The binder covers a patch of a DUF3168 domain-containing protein made up of a helix near the N-terminus, the end of another helix, a strand near the C-terminus and the adjoining loops. This surface mixes charged side chains with hydrophobic ones. The binder is a nanobody, with three binding loops (CDR1, CDR2 and CDR3) on a supporting framework.

Target sequence: MTNNSGPIAAARADLADILTRITSIPVLTSIPERLAPPCVVITEGTPLCNADENAHGAVTVRLSITVAVAPTTNALSVARLDSAVDSIVVGMVKEGMFAAVDAYQTIKGADGQAYLAAPITTTIHYTIEKD

Starting nanobody: QVKLEESGGGLVQAGGSLRLSCAASERPFGMFQMAWFRQAPGAEREFVAVISLASGYTYYADSVKGRFTISRDNAKVTVYLQMNNLKREDTAVYFCAVPKSYRFDLGPEDVDYWGQGTQVTVSS

In silico complex, binder last:
């Protein structure tokens, strides 16, 4: 029996649901026209999807998460971002998910301010029905 | 604590259909999937089907693929199992289950919460 949702479409919804239950920071499934931290934004990872070479019937979907909380000029910007990222990473690991945090970077908010942002890479694994 | 209430079991003739329901009392933090397992007399509980509550992505055991359909109603935190073309081999107690963590390849050891079970009996 097939459903209407495949792994790639399912992964965006499933990750958003997981993150929304891990953090109180607003979770967005696409880059908004007006980026207003605090926010957690889900985008595509690289590669977006691959079949697992060593596990027939398994696919891996890779997604990117950008966490932004406070402007770079805030004296607590690093500490606040560390705290948010710690909470998200711990929550993801408790659910058996992979989380890799890259070096913090700067993004620009709709208010014109620079925000410190954490890029996080994760995966969701799906089992495809066999014959 | 989540409480799972199954309903819809009963006696049905081979080739017939039944629809099971499982209502969860709440959707607590960490609950992302719901599943059905079954236990025939003298056997261990075996996986039947699982659904992601957010995406609706499903996975079925080979023995029920094409005959059973799992679905959800997120407004009520309820999942259903539509069982068509029932066979004598489908006779079992059917259990609603909530997995410990997010995965689709499930065994009984992967379950946090079980329902009480509902009997399905398929007569010839």
């Amino acid at each position: 029996m097939t459903n209407n949702s495949g792994p790639i479409a399912a992964a965006r919804a499933d990750l958003a649901d997981i993150l929304t239950r891990i953090t109180s920071i607003p979770v967005l499934t696409s880059i908004p026209e007006r980026l207003a931290p605090p926010c957690v934004v889900i985008t595509e990872g690289t590669p977006l999807c691959n079949a697992d070479e060593n596990a027939h019937g398994a696919v891996t979907v890779r997604l990117s998460i950008t966490v932004a909380v406070a402007p770079t000029t805030n004296a607590l910007s690093v500490a606040r971002l560390d705290s948010a990222v710690d909470s998200i990473v711990v929550g993801m690991v408790k659910e058996g998910m992979f989380a890799a945090v890259d070096a913090y970077q700067t993004i620009k908010g709709a208010d014109g301010q620079a925000y410190l942002a954490a890029p996080i890479t994760t995966t969701i694994h799906y089992t495809i029905e066999k014959d | 604590q989540v409480k799972l209430e199954e309903s819809g079991g009963g006696l049905v003739q081979a080739g017939g259909s039944l629809r099971l329901s499982c209502a969860a009392s709440e959707r607590p933090f960490g609950m992302f999937q719901m599943a059905w397992f079954r236990q025939a007399p003298g056997a261990e509980r075996e996986f039947v089907a699982v659904i992601s509550l957010a995406s609706g992505y499903t996975y079925y055991a080979d023995s029920v693929k094409g005959r059973f359909t799992i679905s959800r109603d997120n407004a009520k935190v309820t999942v259903y199992l539509q069982m068509n073309n029932l066979k004598r081999e489908d006779t079992a107690v059917y259990f609603c289950a909530v997995p410990k963590s997010y995965r689709f390849d499930l065994g009984p050891e992967d379950v946090d919460y079980w329902g009480q079970g509902t009997q399905v009996t398929v007569s010839s």

Residues are numbered sequentially along each chain, not by an antibody scheme. All structures and outcomes here are computed from models of the interface, not measured. Edits are always to the binder, and each variant is built from and compared with the incumbent, the best design so far.

What does R27E + Y59S, in CDR1 and CDR2, do?

Prediction: Computed binding goes down. The binder's R27 forms a salt bridge with target D17 and touches target R21, whereas E27 holds no lasting contact. Binder Y59 rests against target T127 and E129, but the smaller serine only grazes E129. Either loss could be responsible.

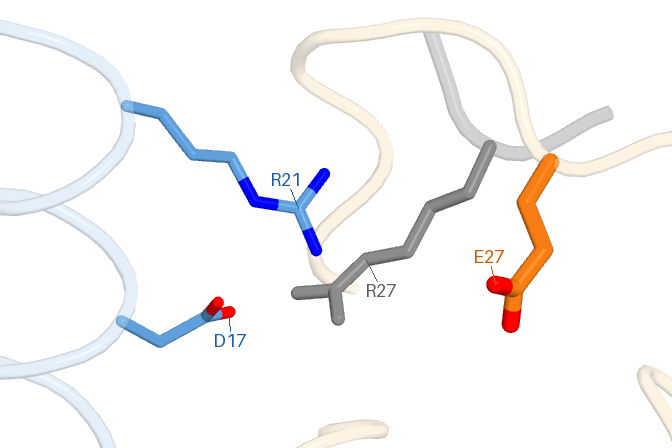
R27E near target D17 and R21, with the old side chain gray, the new one orange and target residues blue. Throughout, dashed lines are the polar contacts of just the one model drawn; some don't hold up in repeat predictions, and the text doesn't count them.

How does Y57S + S101H, in CDR2 and CDR3, fare?

Prediction: Predicted affinity decreases sharply, and the variant cannot be placed reliably on the target. The binder's Y57 lies against target G6, P7, A10 and Y126 and hydrogen-bonds to the T127 backbone. Serine is too short to span that surface, though the bulkier histidine near target E95 may also contribute.

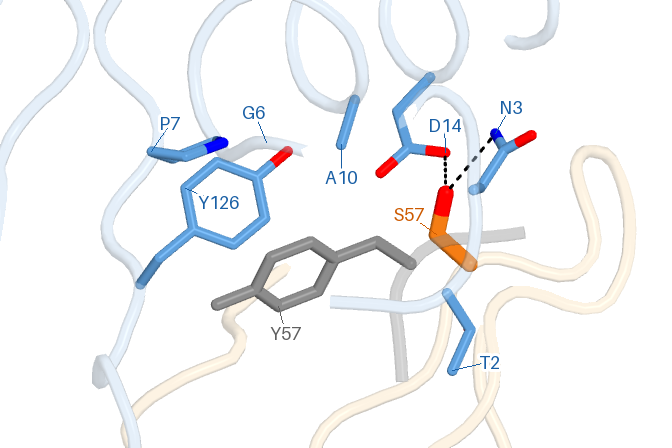
Y57S with target G6, P7, A10 and Y126.

What follows from F32Q + S55M, in CDR1 and CDR2?

Prediction: The calculation strongly disfavors it and yields no dependable binding arrangement. In the incumbent, F32 packs against target D17, I18, R21 and E95, while S55 sits against target A10 and hydrogen-bonds to D14. Glutamine makes the first site polar, and methionine removes the hydroxyl from the second. Their effects cannot be separated here.

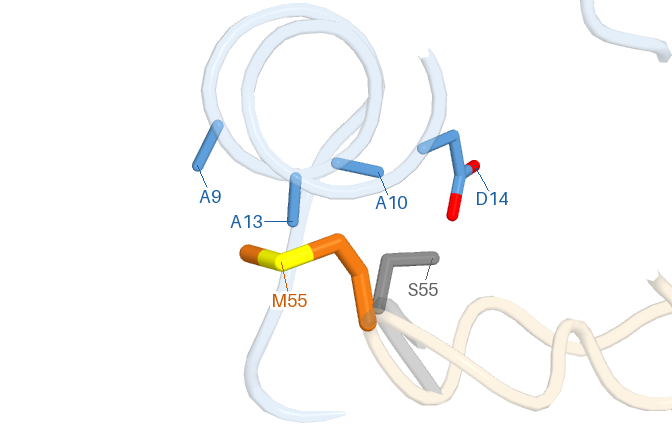
S55M overlaid on the incumbent's pose, near target A10, A13 and D14.

What about R27Y + T58I, in the same two loops?

Prediction: This variant greatly underperforms in silico, and its position on the target is uncertain. Tyrosine cannot reproduce the salt bridge from binder R27 to target D17. Binder T58 only brushes target E129, so the old contacts say little about the isoleucine's part.

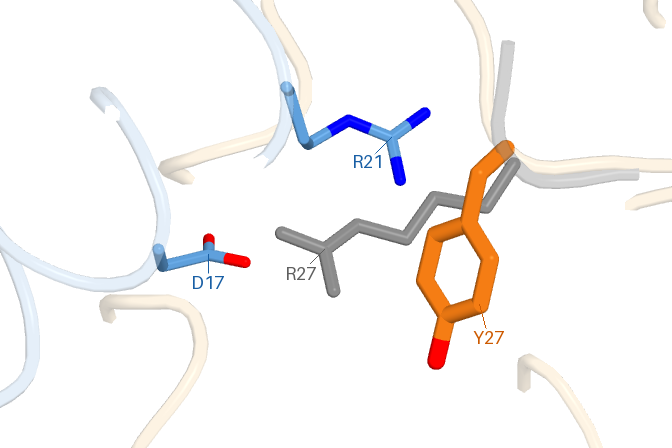
R27Y overlaid on the incumbent's pose, beside target D17 and R21.

What happens with S55R alone, in CDR2?

Prediction: Computed binding drops steeply, leaving no trustworthy model of the complex. Arginine might seem a natural partner for target D14, but the binder's serine already bonds to that carboxylate while tucked against target A10. The likely lesson is that a complementary charge is of little use where there is room only for a short side chain.

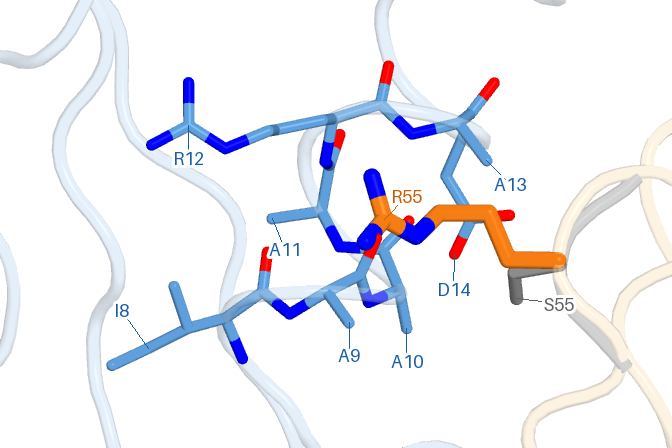
S55R overlaid on the incumbent's pose, along the target stretch from I8 to D14.

How does F32Y + Y57S, in CDR1 and CDR2, compare?

Prediction: The modelled interface deteriorates badly, and no reliable pose emerges. Tyrosine adds a hydroxyl to the binder ring that packs by target I18, while serine again removes the ring that meets target Y126. Both variants containing Y57S fare very poorly, which suggests that the tyrosine matters, although neither isolates it.

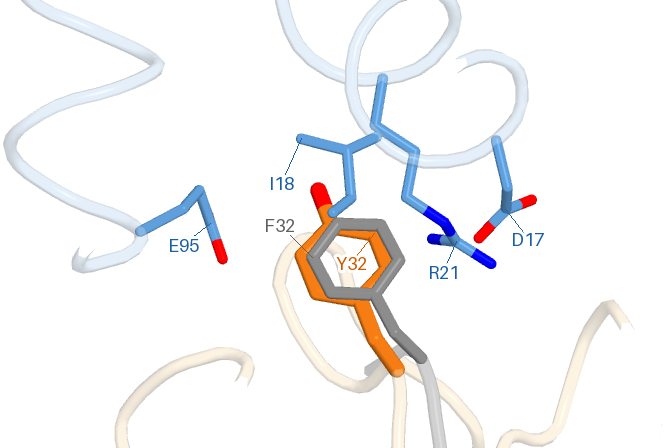
F32Y with target D17, I18, R21 and E95.

What is the effect of F29Y + S52R, in CDR1 and CDR2?

Prediction: Predicted affinity is essentially unchanged, and the incumbent stays. The binder's Y29 packs against target R21 and I22 just as phenylalanine does. At binder position 52, serine's hydrogen bond to target D14 becomes a salt bridge from arginine. This position apparently has room for a long side chain, but the pair brings no net gain.

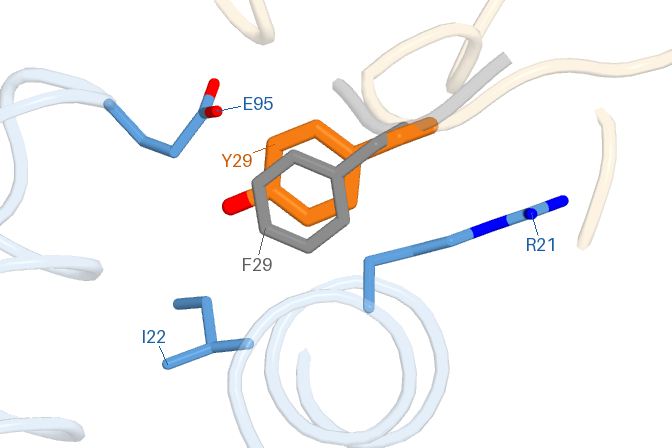
F29Y with target R21, I22 and E95.

What does R27H + F29Q do within CDR1?

Prediction: The variant underperforms in silico. Binder H27 hydrogen-bonds to target R21 but gives up the salt bridge with D17. Binder Q29 barely reaches target R21 and loses the packing on I22. A polar amide is plausibly a poor substitute for a ring on that greasy spot, though both edits remove something.

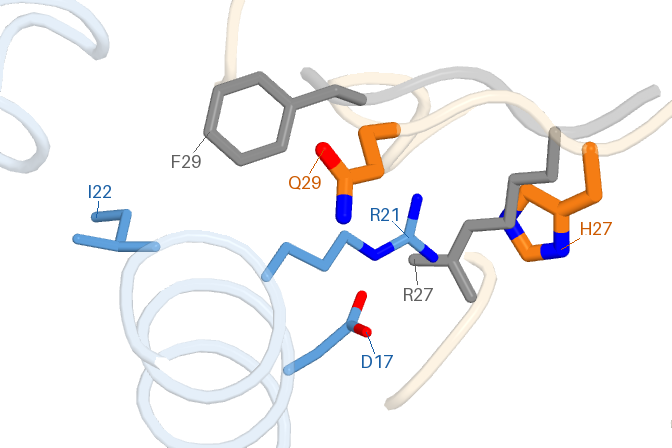
R27H + F29Q with target D17, R21 and I22.

Where does F32I + Y59R, in CDR1 and CDR2, lead?

Prediction: Computed binding stays about level, so the incumbent remains. Binder I32 keeps the packing on target I18 and R21 but no longer reaches D17 or E95. Binder R59 finds no stable partner despite the nearby target E129, and framework Y60 loses its hold on that glutamate. The contacts do not explain why these losses cost so little, but neither original ring seems indispensable.

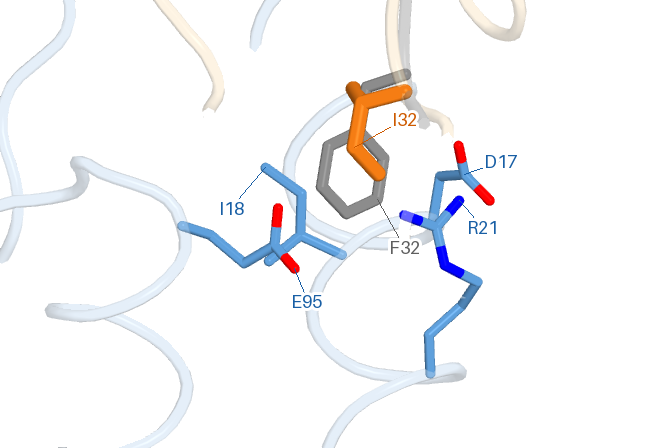
F32I with target D17, I18, R21 and E95.

How about R27E + K100R, in CDR1 and CDR3?

Prediction: Predicted affinity decreases. This time binder E27 forms a salt bridge with target R21 in place of arginine's bridge to D17, and binder F29 slips off target I22. Neither lysine nor arginine at binder position 100 touches the target consistently. That points toward the charge reversal as the cause, without proving it.

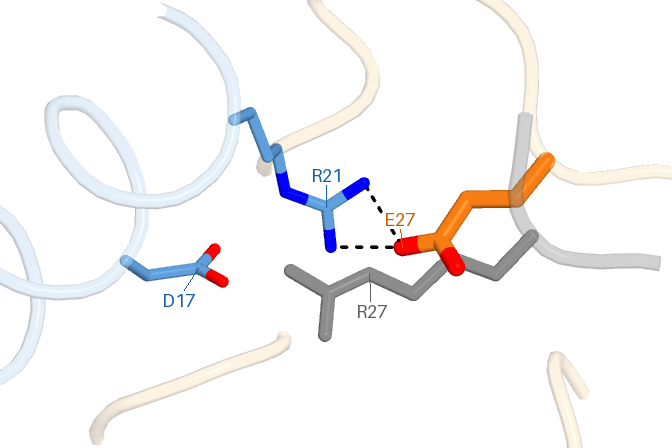
R27E beside target D17 and R21.

What comes of F29W + F32D, both in CDR1?

Prediction: The pair is heavily disfavored by the calculation, with no credible docked arrangement. Aspartate would put a negative charge where the binder's F32 meets hydrophobic I18 and acidic D17 and E95 on the target, a likely mismatch. The larger tryptophan may also be hard to fit against target R21 and I22.

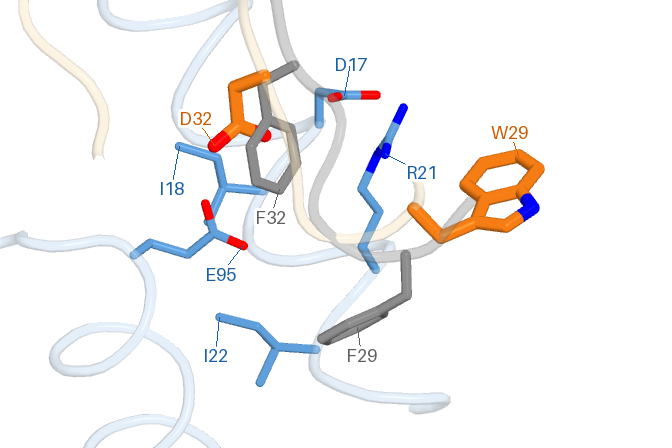
F29W + F32D with target D17, I18, R21, I22 and E95.

How does CDR2 respond to S55P + G56E?

Prediction: Computed binding falls a long way, and the nanobody's placement becomes unreliable. Proline has neither a hydroxyl nor a backbone NH, so it cannot donate the hydrogen bonds that binder S55 offers target D14. Replacing binder G56, which just skims target N3, may further strain the turn.

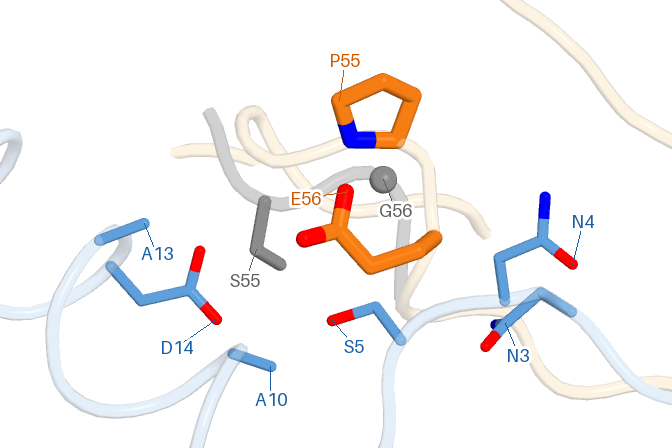
S55P + G56E overlaid on the incumbent's pose, near target N3, A10 and D14.

What results from F29Y + A54M, in CDR1 and CDR2?

Prediction: The variant does far worse in silico and has no convincing pose. F29Y is tolerated alongside S52R, so suspicion falls on the methionine. The binder's A54 already presses against target D17, and a longer side chain would probably crowd the helix.

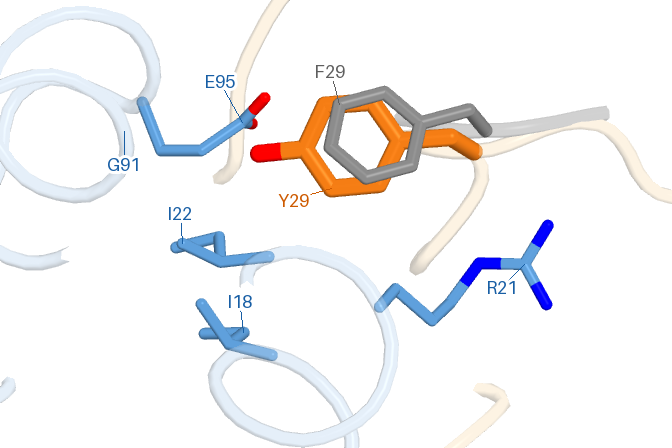
F29Y overlaid on the incumbent's pose, near target R21, I22 and E95.

What does F32G + S101V, in CDR1 and CDR3, bring?

Prediction: The modelled interface improves, and this variant becomes the incumbent. The packing of binder F32 is gone, but the backbones of binder M31 and G32 now hydrogen-bond to target E95. Binder Y102 also packs on E95 and forms a backbone-to-backbone bond with target G96, while V101 touches both only lightly. Removing the ring may let the loops settle closer, offsetting lost backbone bonds to target R21, although the edits share the credit.

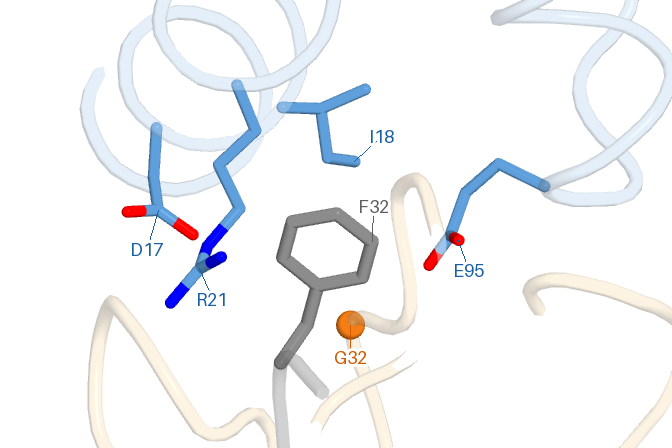
F32G with target D17, I18, R21 and E95.

What happens with Y102T alone, in CDR3?

Prediction: Predicted affinity decreases greatly, and the complex can no longer be modelled with confidence. The binder's Y102 packs against target D14, I18, E95, M97 and I124, and hydrogen-bonds to D14. Threonine keeps a hydroxyl but lacks the ring's reach and area, so it presumably leaves this largely hydrophobic patch unfilled.

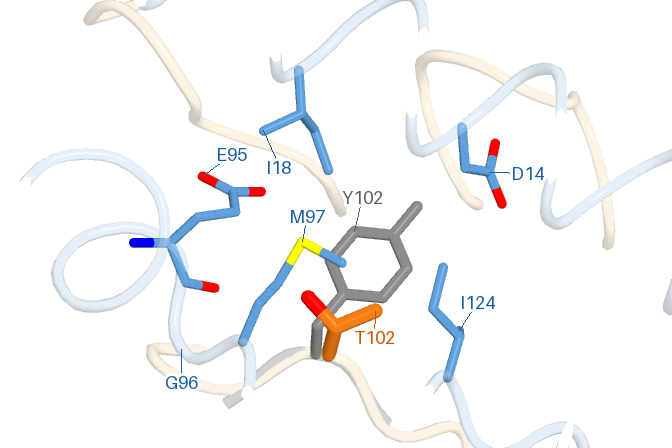
Y102T overlaid on the incumbent's pose, among target D14, I18, M97 and I124.

How does G32N + G56H, in CDR1 and CDR2, turn out?

Prediction: The modelled interface deteriorates severely. Binder N32 touches target I18 and hydrogen-bonds to E95, and H56 grazes target N3. However, binder M31 loses its backbone bond to E95, and Y102, though gaining a bond to target Y126, loses its grip on E95 and G96. Restoring a side chain at 32 may undo the close fit, but H56 is not ruled out.

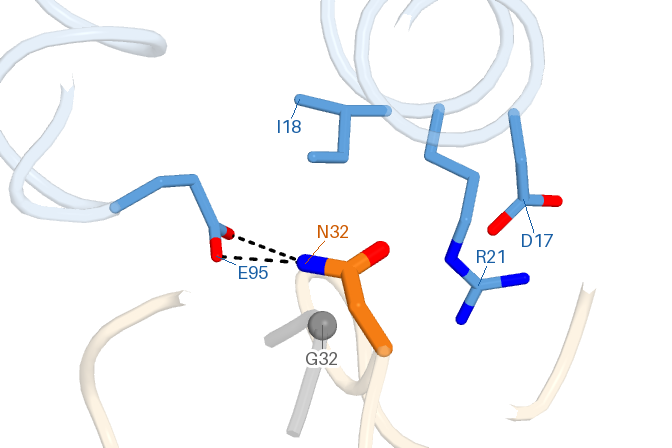
G32N with target D17, I18, R21 and E95.

What is the effect of A54G alone, in CDR2?

Prediction: Computed binding goes up, and the edit joins the incumbent. Alanine packs on target D17, whereas glycine only brushes D14 and D17, and binder M31 gains a backbone bond to target R21. Together with the methionine variant, this suggests a tight spot where less bulk or a more flexible backbone helps.

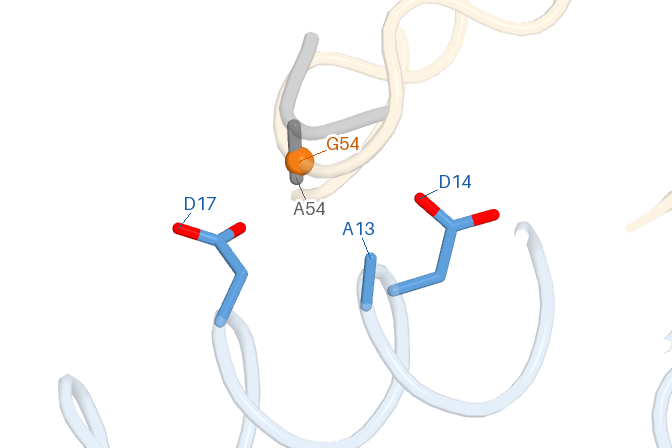
A54G with target A13, D14 and D17.

What does R27T + Q33L do in CDR1?

Prediction: It outperforms the incumbent in silico and replaces it. Neither new side chain holds a steady contact, so binder R27's salt bridge to target D17 disappears, along with its closeness to the like-charged R21. Binder F29 gains packing on target K94, and the G30 backbone bonds to E95, while M31 lets go of R21 and Y102 of D14. CDR1 seems to shift toward E95, which may explain why the arginine is dispensable in this altered loop. Neither edit is tested alone.

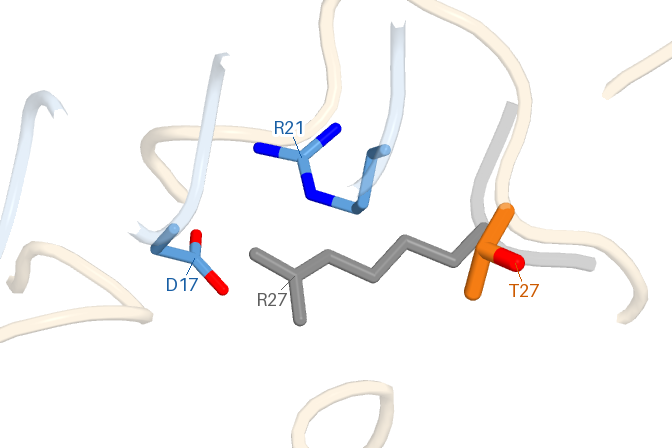
R27T beside target D17 and R21.

That variant is the best design overall. It carries R27T + F32G + Q33L + A54G + S101V, its interface is modelled with confidence, and its predicted binding is far better than the starting nanobody's.

Final sequence: QVKLEESGGGLVQAGGSLRLSCAASETPFGMGLMAWFRQAPGAEREFVAVISLGSGYTYYADSVKGRFTISRDNAKVTVYLQMNNLKREDTAVYFCAVPKVYRFDLGPEDVDYWGQGTQVTVSS

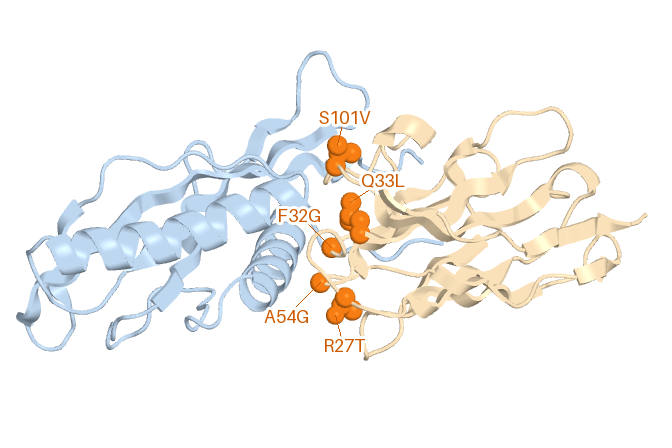
The whole final complex, with the target pale blue, the binder pale orange and the side chains that differ from the start as orange spheres.

For this target, the predictions favor a binder that combines close backbone contact with well-placed aromatic rings. In CDR1, glycine at 32 accompanies backbone hydrogen bonds from positions 30 to 32 to target E95, while F29 covers target I22 and K94. In CDR3, Y102 supplies a large ring against target I18, M97 and I124, and F104 meets target Y126.

In CDR2, the calculations favor glycine at 54, a small hydrogen-bond donor at 55 for target D14, and probably tyrosine at 57 across target A10 and Y126. Position 52 also bonds to D14, as either serine or arginine. Binder Y59, Y60 and K65 extend the interface to target E129.

The predictions argue against bulk at binder position 55 and shrinking Y102. Less directly, since these edits come in pairs, they discourage bulk at 54, shrinking Y57, and polar or acidic side chains at 32. An extra charge pair is no guarantee of better computed binding: on this surface, fit appears to matter more.